Interviewer: The target is a helix-turn-helix domain protein: MNGELFHAAKANAGKGDPASAETAQLFDNKKNNAKAIAMKVVRCLHQHQQGLPATLIARAIREPRENVRPRCSDLVRDGICVKHPTQRYYNENKKPERIYVLKIHYERLYND

The starting binder is a nanobody: QVQLVESGGGLVQAGGSLRLSCAASGFTASTFYAYWYRQAPGKEREWVAAINLIDGDARYADSVKGRFTISRDNAKNTVYLQMNSLKPEDTAVYYCNVGSSAYPDPPPSYWGQGTQVTVSA

Backbone model:
């Protein structure tokens, strides 16, 4: 099943100032949305063991690419995903995109 | 190497239908699209249809829109081309291919045998 995201980003929460608390709440809501999208990305990649580019992930999970691509980068930074070193997807504008693969799948399928 | 075997061609009267199959084996990673091409005698090979193997989104050349339907069965590594309302102009050898591009790439140097479709008036 999908992996758990242990390192959810902490809100930059200060105590005391009501305006600071409202800013921290909004920042926490953005982080919660990002976590939700990241979990959808992981679940999607679990179903596609050979990996997908951000464009096709976004279509599959019905999220804007602009919200999905940063989550793919976060997942690579956190060691949950890897980018395929050589394979590329060429989008409808004929531009290459990196293919994201869950690390557990990459190690099983592509590791020599 | 991916190996591609086309089948399902034949002789059919104008207005008739045929269903072509493309069986793929030797699969490699990062295959996201399948395509159909055709080549009539004396003409260059032309693109006919493409399908996104991930979500099933399909695209067609204007000459076949509304008459042809591309589909896939990922469990069988097979792509289909349902051809309805066939015209003599559809007479050609039909070829499939696969790739990692949302748009047909320049064709590779290797193709399968293709399958002949002949539409009589």
């Amino acid at each position: 099943m999908n992996g758990e995201l242990f390192h959810a980003a902490k809100a930059n929460a200060g105590k005391g100032d009501p305006a600071s608390a409202e800013t921290a709440q909004l920042f926490d809501n953005k982080k919660n949305n990002a976590k939700a999208i990241a979990m959808k990305v992981v679940r999607c990649l679990h179903q596609h063991q050979q990996g997908l580019p951000a464009t096709l992930i976004a279509r599959a999970i019905r999220e804007p690419r602009e919200n999905v691509r940063p989550r793919c980068s976060d997942l690579v930074r956190d060691g949950i995903c890897v980018k395929h070193p050589t394979q590329r997807y060429y989008n409808e504008n004929k531009k290459p995109e990196r293919i994201y693969v869950l690390k557990i799948h990459y190690e099983r399928l592509y590791n020599d | 190497q991916v190996q591609l075997v086309e089948s399902g061609g034949g002789l059919v009267q104008a207005g008739g239908s045929l269903r072509l199959s493309c069986a793929a084996s030797g699969f490699t990673a990062s295959t996201f699209y399948a395509y159909w091409y055709r080549q009539a005698p004396g003409k260059e090979r032309e693109w006919v249809a493409a399908i996104n193997l991930i979500d099933g989104d399909a695209r067609y050349a204007d000459s076949v829109k509304g008459r042809f339907t591309i589909s896939r069965d990922n469990a069988k590594n097979t792509v289909y081309l349902q051809m309805n309302s066939l015209k003599p102009e559809d007479t050609a050898v039909y070829y499939c291919n696969v790739g990692s591009s949302a748009y047909p790439d320049p064709p590779p140097s290797y193709w399968g045998q293709g399958t002949q479709v002949t539409v009589s008036a």

All structures and binding effects here are a model's best guesses, not measurements.

The first candidate is F27Y/A29V/F32Y/A102G, numbered sequentially along the nanobody. Phe27 and Ala29 only graze the target. Phe32 sits against its Leu52, Pro53, Leu56, Tyr89 and Ile99, and Ala102 against its Asn91 and Glu92. Is the change predicted to be beneficial?

Designer: No, highly detrimental. Tyr32 hydrogen-bonds to the target's Gln50 and Gly51 backbone but leaves Pro53 and Leu56, while Gly102 keeps only a backbone bond to Tyr90. The lost packing probably outweighs Val29's added contacts.

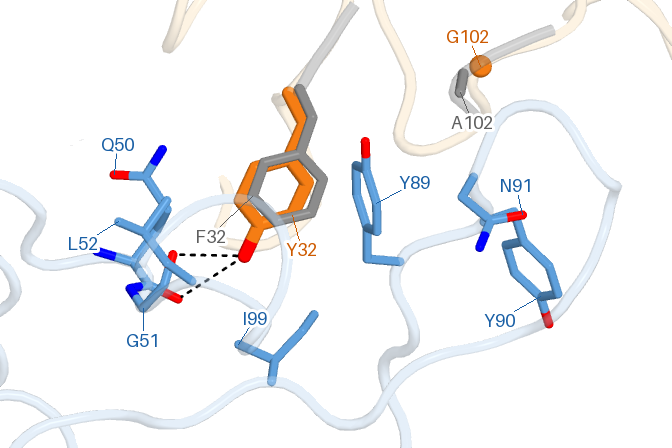
F32Y and A102G near target Gln50, Gly51 and Tyr90, with old side chains gray, new ones orange and target residues blue. These views use one predicted model apiece and draw its polar contacts as dashes; the description keeps to bonds found in a majority of the models.

Interviewer: Characterise the predicted effect of A29G/R59M/S101E. The binder's Arg59 forms a salt bridge with target Glu92; Ala29 and Ser101 make only light contact.

Designer: Very unfavourable, with no reliable pose. Methionine cannot form that bridge, and the added glutamate might be repelled by Glu92.

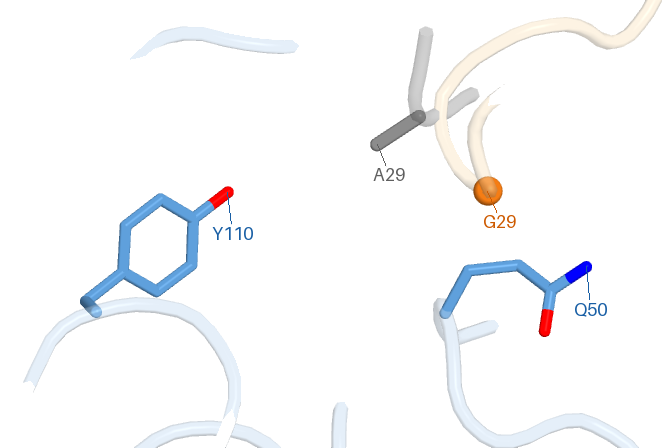
A29G near target Gln50 and Tyr110.

Interviewer: Ser30 hydrogen-bonds to target Gln87, and Ser101 brushes target Tyr90. Is predicted binding better after S30A/S101G?

Designer: No, it's worse. Ala30 still bonds to Gln87 through its backbone. The missing hydroxyl or a floppier CDR3 loop could be responsible.

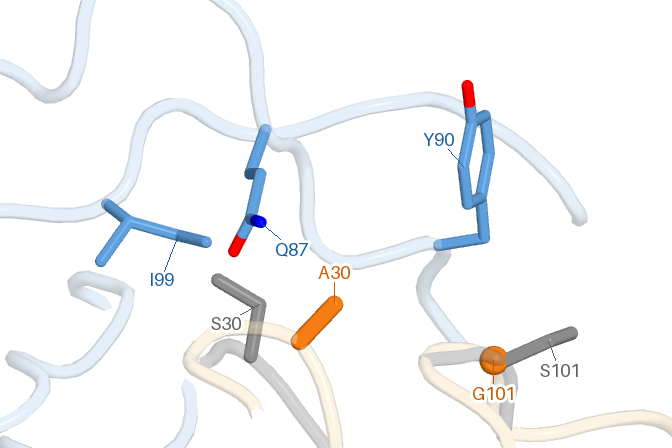
S30A and S101G near target Gln87 and Tyr90.

Interviewer: What's the modelled outcome of T28S/N52L/I54L/D57S? On the target, Thr28 grazes Gln50, Asn52 grazes Leu56 and Arg59, Ile54 rests on His48 and Leu52, and Asp57 pairs with Arg59.

Designer: An improvement, making this the best design so far. The pose shifts, the binder's Leu52 packs on target Leu56 and Arg59, and Leu54 also reaches Leu56. Ser57 hydrogen-bonds to that arginine. Covering this helix with nonpolar side chains plausibly offsets losing the salt bridge and Ser100's bond to target Arg88.

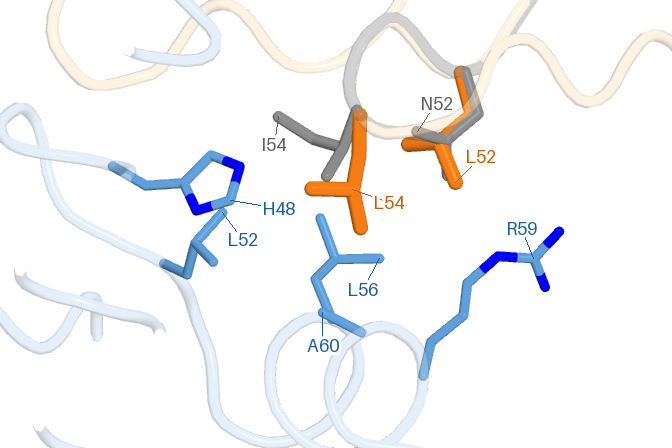
I54L and N52L near target Leu56 and Arg59, with the old binder laid onto the new pose.

Interviewer: Does L52Y/L53I cost us predicted binding? The binder's Leu52 covers target Leu56 and Arg59, while Leu53 has no stable contact.

Designer: Yes, a great deal. Tyr52 keeps both partners and Ile53 makes no lasting contact, but Leu54 loses target Leu56. The larger ring may crowd its neighbour.

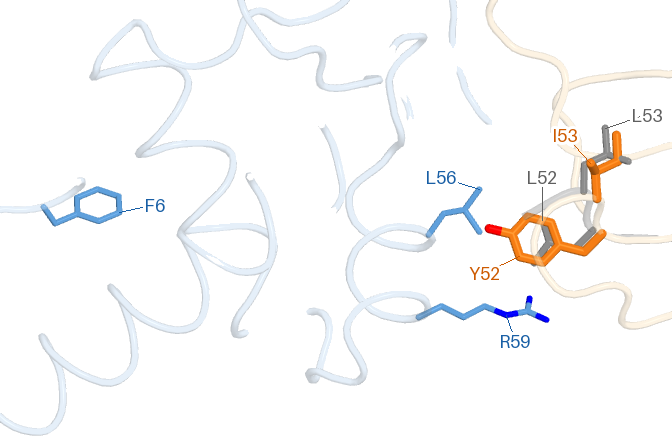
L52Y and L53I near target Leu56 and Arg59.

Interviewer: Ser28 skims target Gln87, Phe32 occupies its hydrophobic patch, and Leu54 touches target His48, Leu52 and Leu56. Is S28Y/F32W/L54Y predicted to improve on the best design so far?

Designer: No, it's a big step backward, and the model cannot place the binder with confidence. Three larger side chains may be more than this surface accommodates.

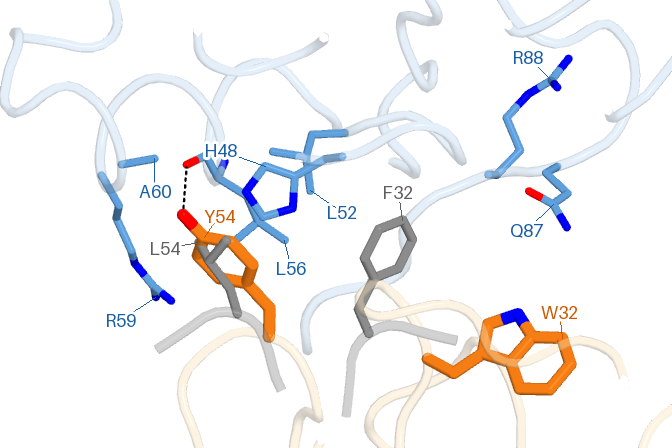
F32W and L54Y near target His48, Leu52 and Leu56.

Interviewer: S28T/L54I returns those same Ser28 and Leu54 positions to their starting residues. Can we expect a benefit?

Designer: No, it's predicted to be detrimental. Thr28 still just skims target Gln87, while Ile54 misses target Leu56. Leucine branches farther from the backbone, which may give it the better reach.

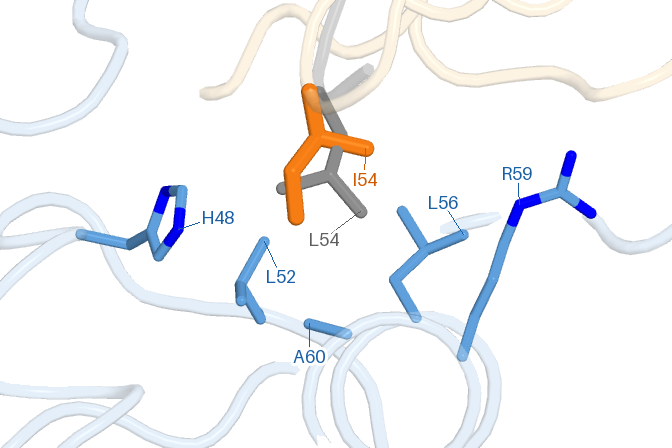
L54I near target His48, Leu52 and Leu56.

Interviewer: How would you characterise S100G/A102L? Both old residues form backbone hydrogen bonds with target Tyr90, and Ala102 also contacts Asn91 and Glu92.

Designer: Predicted binding suffers badly. Gly100 keeps its bond, but Leu102 retains only the Glu92 contact. Extra flexibility combined with extra bulk may disturb the pairing with this target strand.

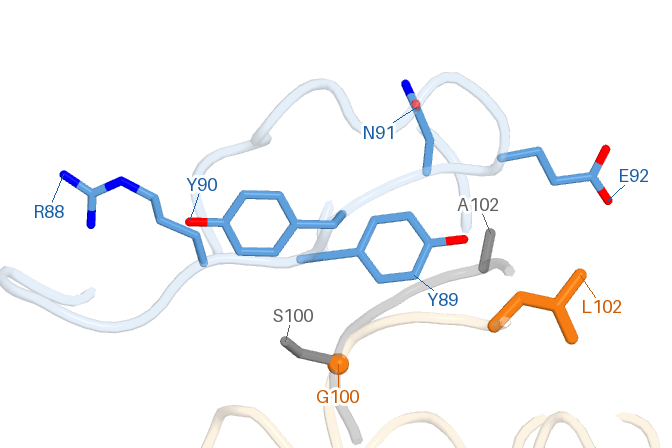
A102L and S100G near target Tyr90, Asn91 and Glu92.

Interviewer: Is modelled binding better after L52P/L54I/R59K/S101A? The two leucines cover the target helix around Leu56, the binder's Arg59 pairs with Glu92, and Ser101 brushes Tyr90.

Designer: No, far worse. Lys59 preserves the salt bridge, but the pose moves, Pro52 hardly reaches the helix and Ile54 misses target Leu56. Uncovering that hydrophobic surface is a likely cause.

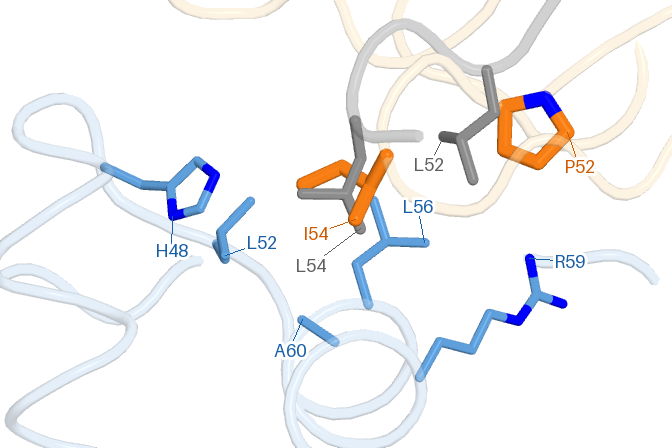
L54I and L52P near target Leu56 and Arg59.

Interviewer: Tyr33 packs against and hydrogen-bonds to target Tyr89, and Ala102 pairs with the same strand. What's the predicted outcome of Y33I/A102L?

Designer: A large reduction. Ile33 scarcely reaches Tyr89, while Leu102 keeps its backbone bond this time and adds Tyr89 packing. Losing the aromatic contact may matter, though both candidates with Leu102 fare poorly.

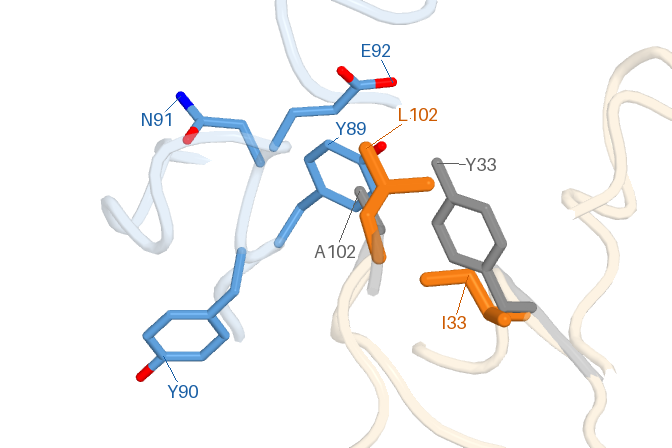
A102L and Y33I near target Tyr89 and Tyr90.

Interviewer: Does G26V/S101Y cost anything? Gly26 has no regular partner, and Ser101 lightly touches target Tyr90.

Designer: No, predicted binding holds about level. Tyr101 and the binder's Tyr103 pack on Tyr90, and Ser100 regains its bond to target Arg88. The added contacts bring no clear gain, so neither mutation is kept.

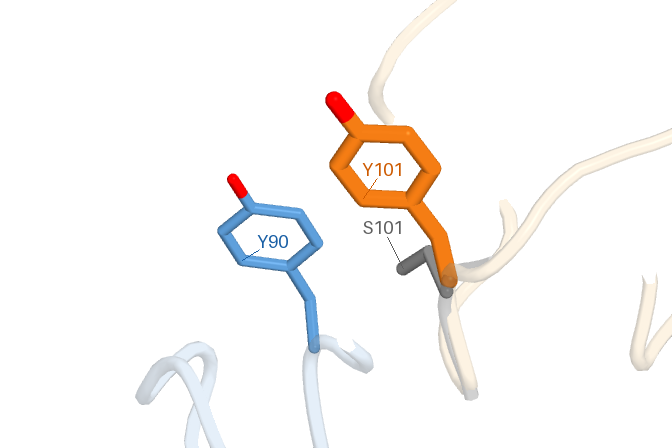
S101Y beside target Tyr90.

Interviewer: Would F32Y/L52Y/L54F/R59F be a predicted improvement? It alters the three residues packed around target Leu56, plus the arginine paired with target Glu92.

Designer: No, a major step backward, with no convincing pose. Crowding and the missing salt bridge could both contribute.

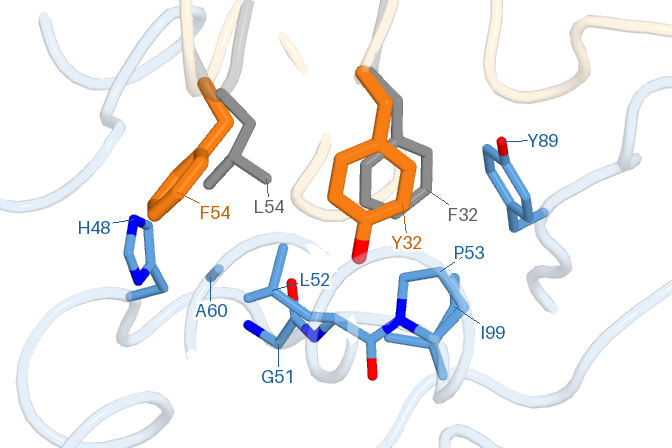
F32Y and L54F near target His48, Leu52 and Tyr89, with the variant laid onto the earlier pose.

Interviewer: Phe27 now rests on target Tyr110, and Asp105 grazes target Lys94. Can F27K/D105W be regarded as beneficial?

Designer: No, it's inconsequential in the predictions and isn't carried forward. Lys27 hydrogen-bonds to the backbone of target Leu109, and Trp105 finds no stable partner. These positions seem fairly tolerant.

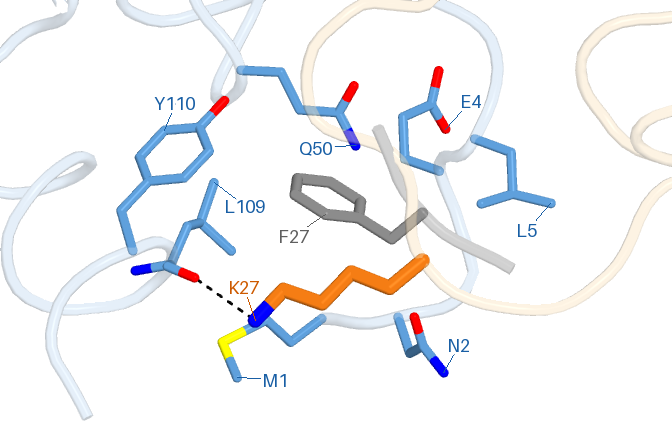
F27K near target Leu109 and Tyr110.

Interviewer: Characterise the expected effect of S28G/F32R/R59E/A102V. On the target, Ser28 skims Gln87, Phe32 fills the hydrophobic patch, the binder's Arg59 pairs with Glu92, and Ala102 bonds to Tyr90.

Designer: Strongly unfavourable; no dependable pose emerges. Putting a charge in a greasy patch and another acid near Glu92 would both be expected to hurt.

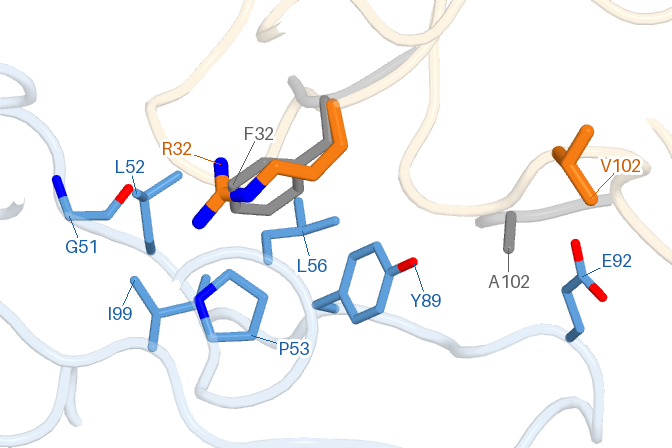
F32R and A102V near target Leu52, Tyr89 and Glu92, with the variant laid onto the earlier pose.

Interviewer: Is predicted binding better after F27I/S30W/S100G/S101I? Phe27 touches target Tyr110, Ser30 bonds to Gln87, and Ser100 and Ser101 lie along Tyr90.

Designer: No, much worse, and the binder's placement is uncertain. Tryptophan may not fit beside Gln87, and glycine may loosen CDR3, but the mutations can't be separated.

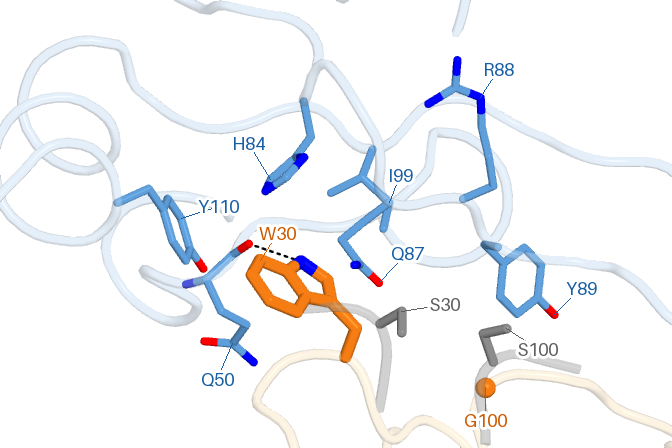
S30W and S100G near target Gln87, Arg88 and Tyr89.

Interviewer: What's the computed outcome of G26S/L54G/R59P/V98I? Gly26 and Val98 lack steady contacts, Leu54 covers the target helix, and the binder's Arg59 pairs with Glu92.

Designer: A steep reduction, without a trustworthy pose. Glycine removes a packing side chain, while proline removes the charge and could distort the nanobody's strand.

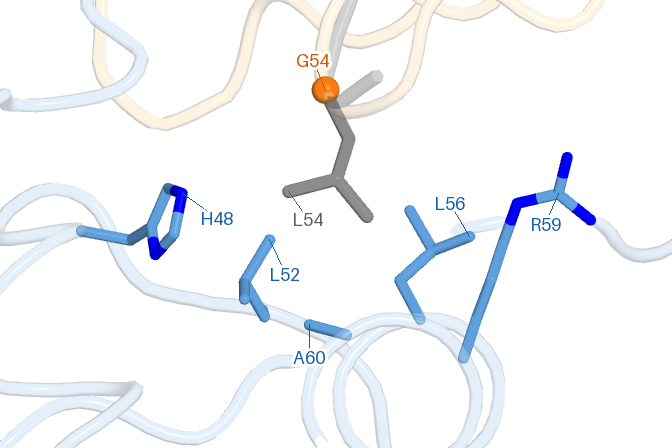
L54G near target His48, Leu52 and Leu56, with the variant laid onto the earlier pose.

Interviewer: Does A29F/T31I/P106G cost predicted binding? Ala29 rests on target Tyr110; Thr31 and Pro106 have no consistent partners.

Designer: No, it gains and becomes the best design so far. The pose shifts, Phe29 packs on target Gln87, and the binder's Tyr103 and Pro108 meet target Tyr90, although Tyr33 loses its hydrogen bond. Ile31 and Gly106 make no steady contact, so any help from them is probably through loop shape.

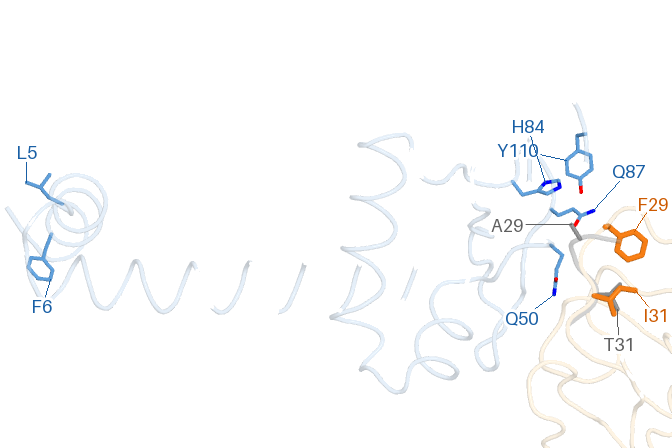
A29F and T31I near target Gln50, Gln87 and Tyr110.

Interviewer: Leu54 now touches target His48, Leu56 and Ala60, Ser57 bonds to target Arg59, and Ser100 to target Arg88 and Tyr90. Is L54F/S57F/S100T a predicted improvement?

Designer: No, a large step backward. Both phenylalanines pack on that arginine, and Thr100 keeps its bonds. Losing Ser57's hydrogen bond and Pro108's packing may contribute, but the contacts don't explain so large a drop.

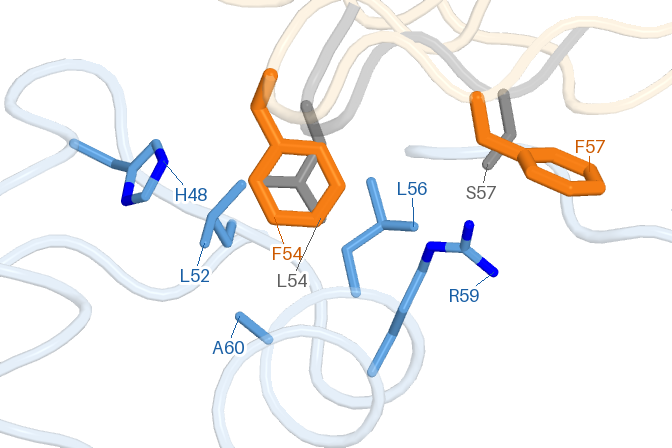
L54F and S57F near target Leu56, Arg59 and Ala60.

Interviewer: Can S30D/S101T be regarded as beneficial? Ser30 hydrogen-bonds to target Gln50 and Gln87, and Ser101 brushes target Tyr90.

Designer: Yes, it's predicted to be, and both mutations are kept. Asp30 packs on Gln87 and Thr101 on Tyr90. Ser28 now bonds to Gln87, and Phe27 meets target Gln50 and Leu109. Threonine suits a strand-like backbone and CDR1 may sit better, but neither mutation is isolated.

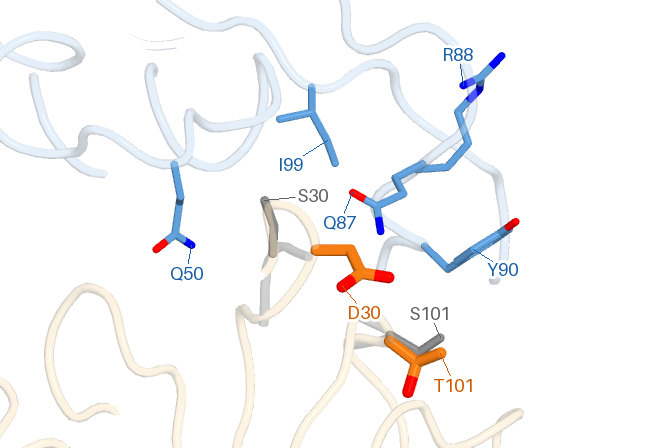
S30D and S101T near target Gln50, Gln87 and Tyr90.

Interviewer: Which design comes out best overall?

Designer: That one, carrying T28S/A29F/S30D/T31I/N52L/I54L/D57S/S101T/P106G. It has a confidently modelled interface and far better predicted binding than the start: QVQLVESGGGLVQAGGSLRLSCAASGFSFDIFYAYWYRQAPGKEREWVAAILLLDGSARYADSVKGRFTISRDNAKNTVYLQMNSLKPEDTAVYYCNVGSTAYPDGPPSYWGQGTQVTVSA

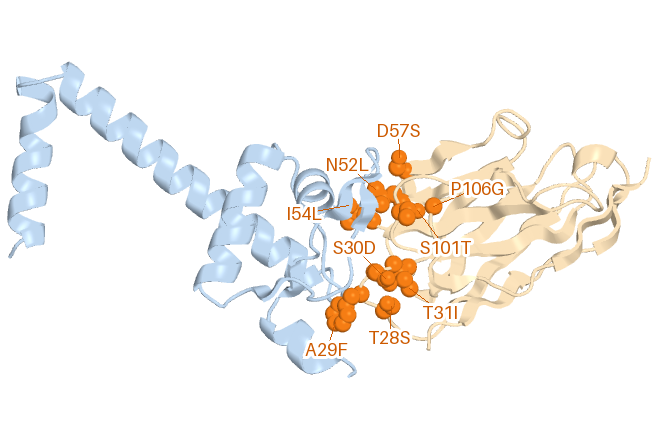
The final complex, with the target pale blue, the binder pale orange and side chains that differ from the start as orange spheres.

Interviewer: What does this target want from a binder?

Designer: The predictions favour hydrophobic side chains that fit closely. Phe32 covers the target's Leu52, Pro53, Leu56, Tyr89 and Ile99, with Tyr33 also on Tyr89. Phe29 ends up among the target's Gln50, His84, Val101, Tyr106 and Leu109. Leucines at binder positions 52 and 54 cover the helix around target Leu56, while Asp55 and Ser57 offer polar partners to target Arg59.

In CDR3, they favour small residues at 100 and 102, bonding backbone to backbone with target Tyr90, and Thr101 and Tyr103 packing against it.

They disfavour replacing Phe32, enlarging Ala102, putting aromatics at 52 or 54, and removing the positive charge at binder position 59. Those mutations all came in combinations, so each warning is an inference.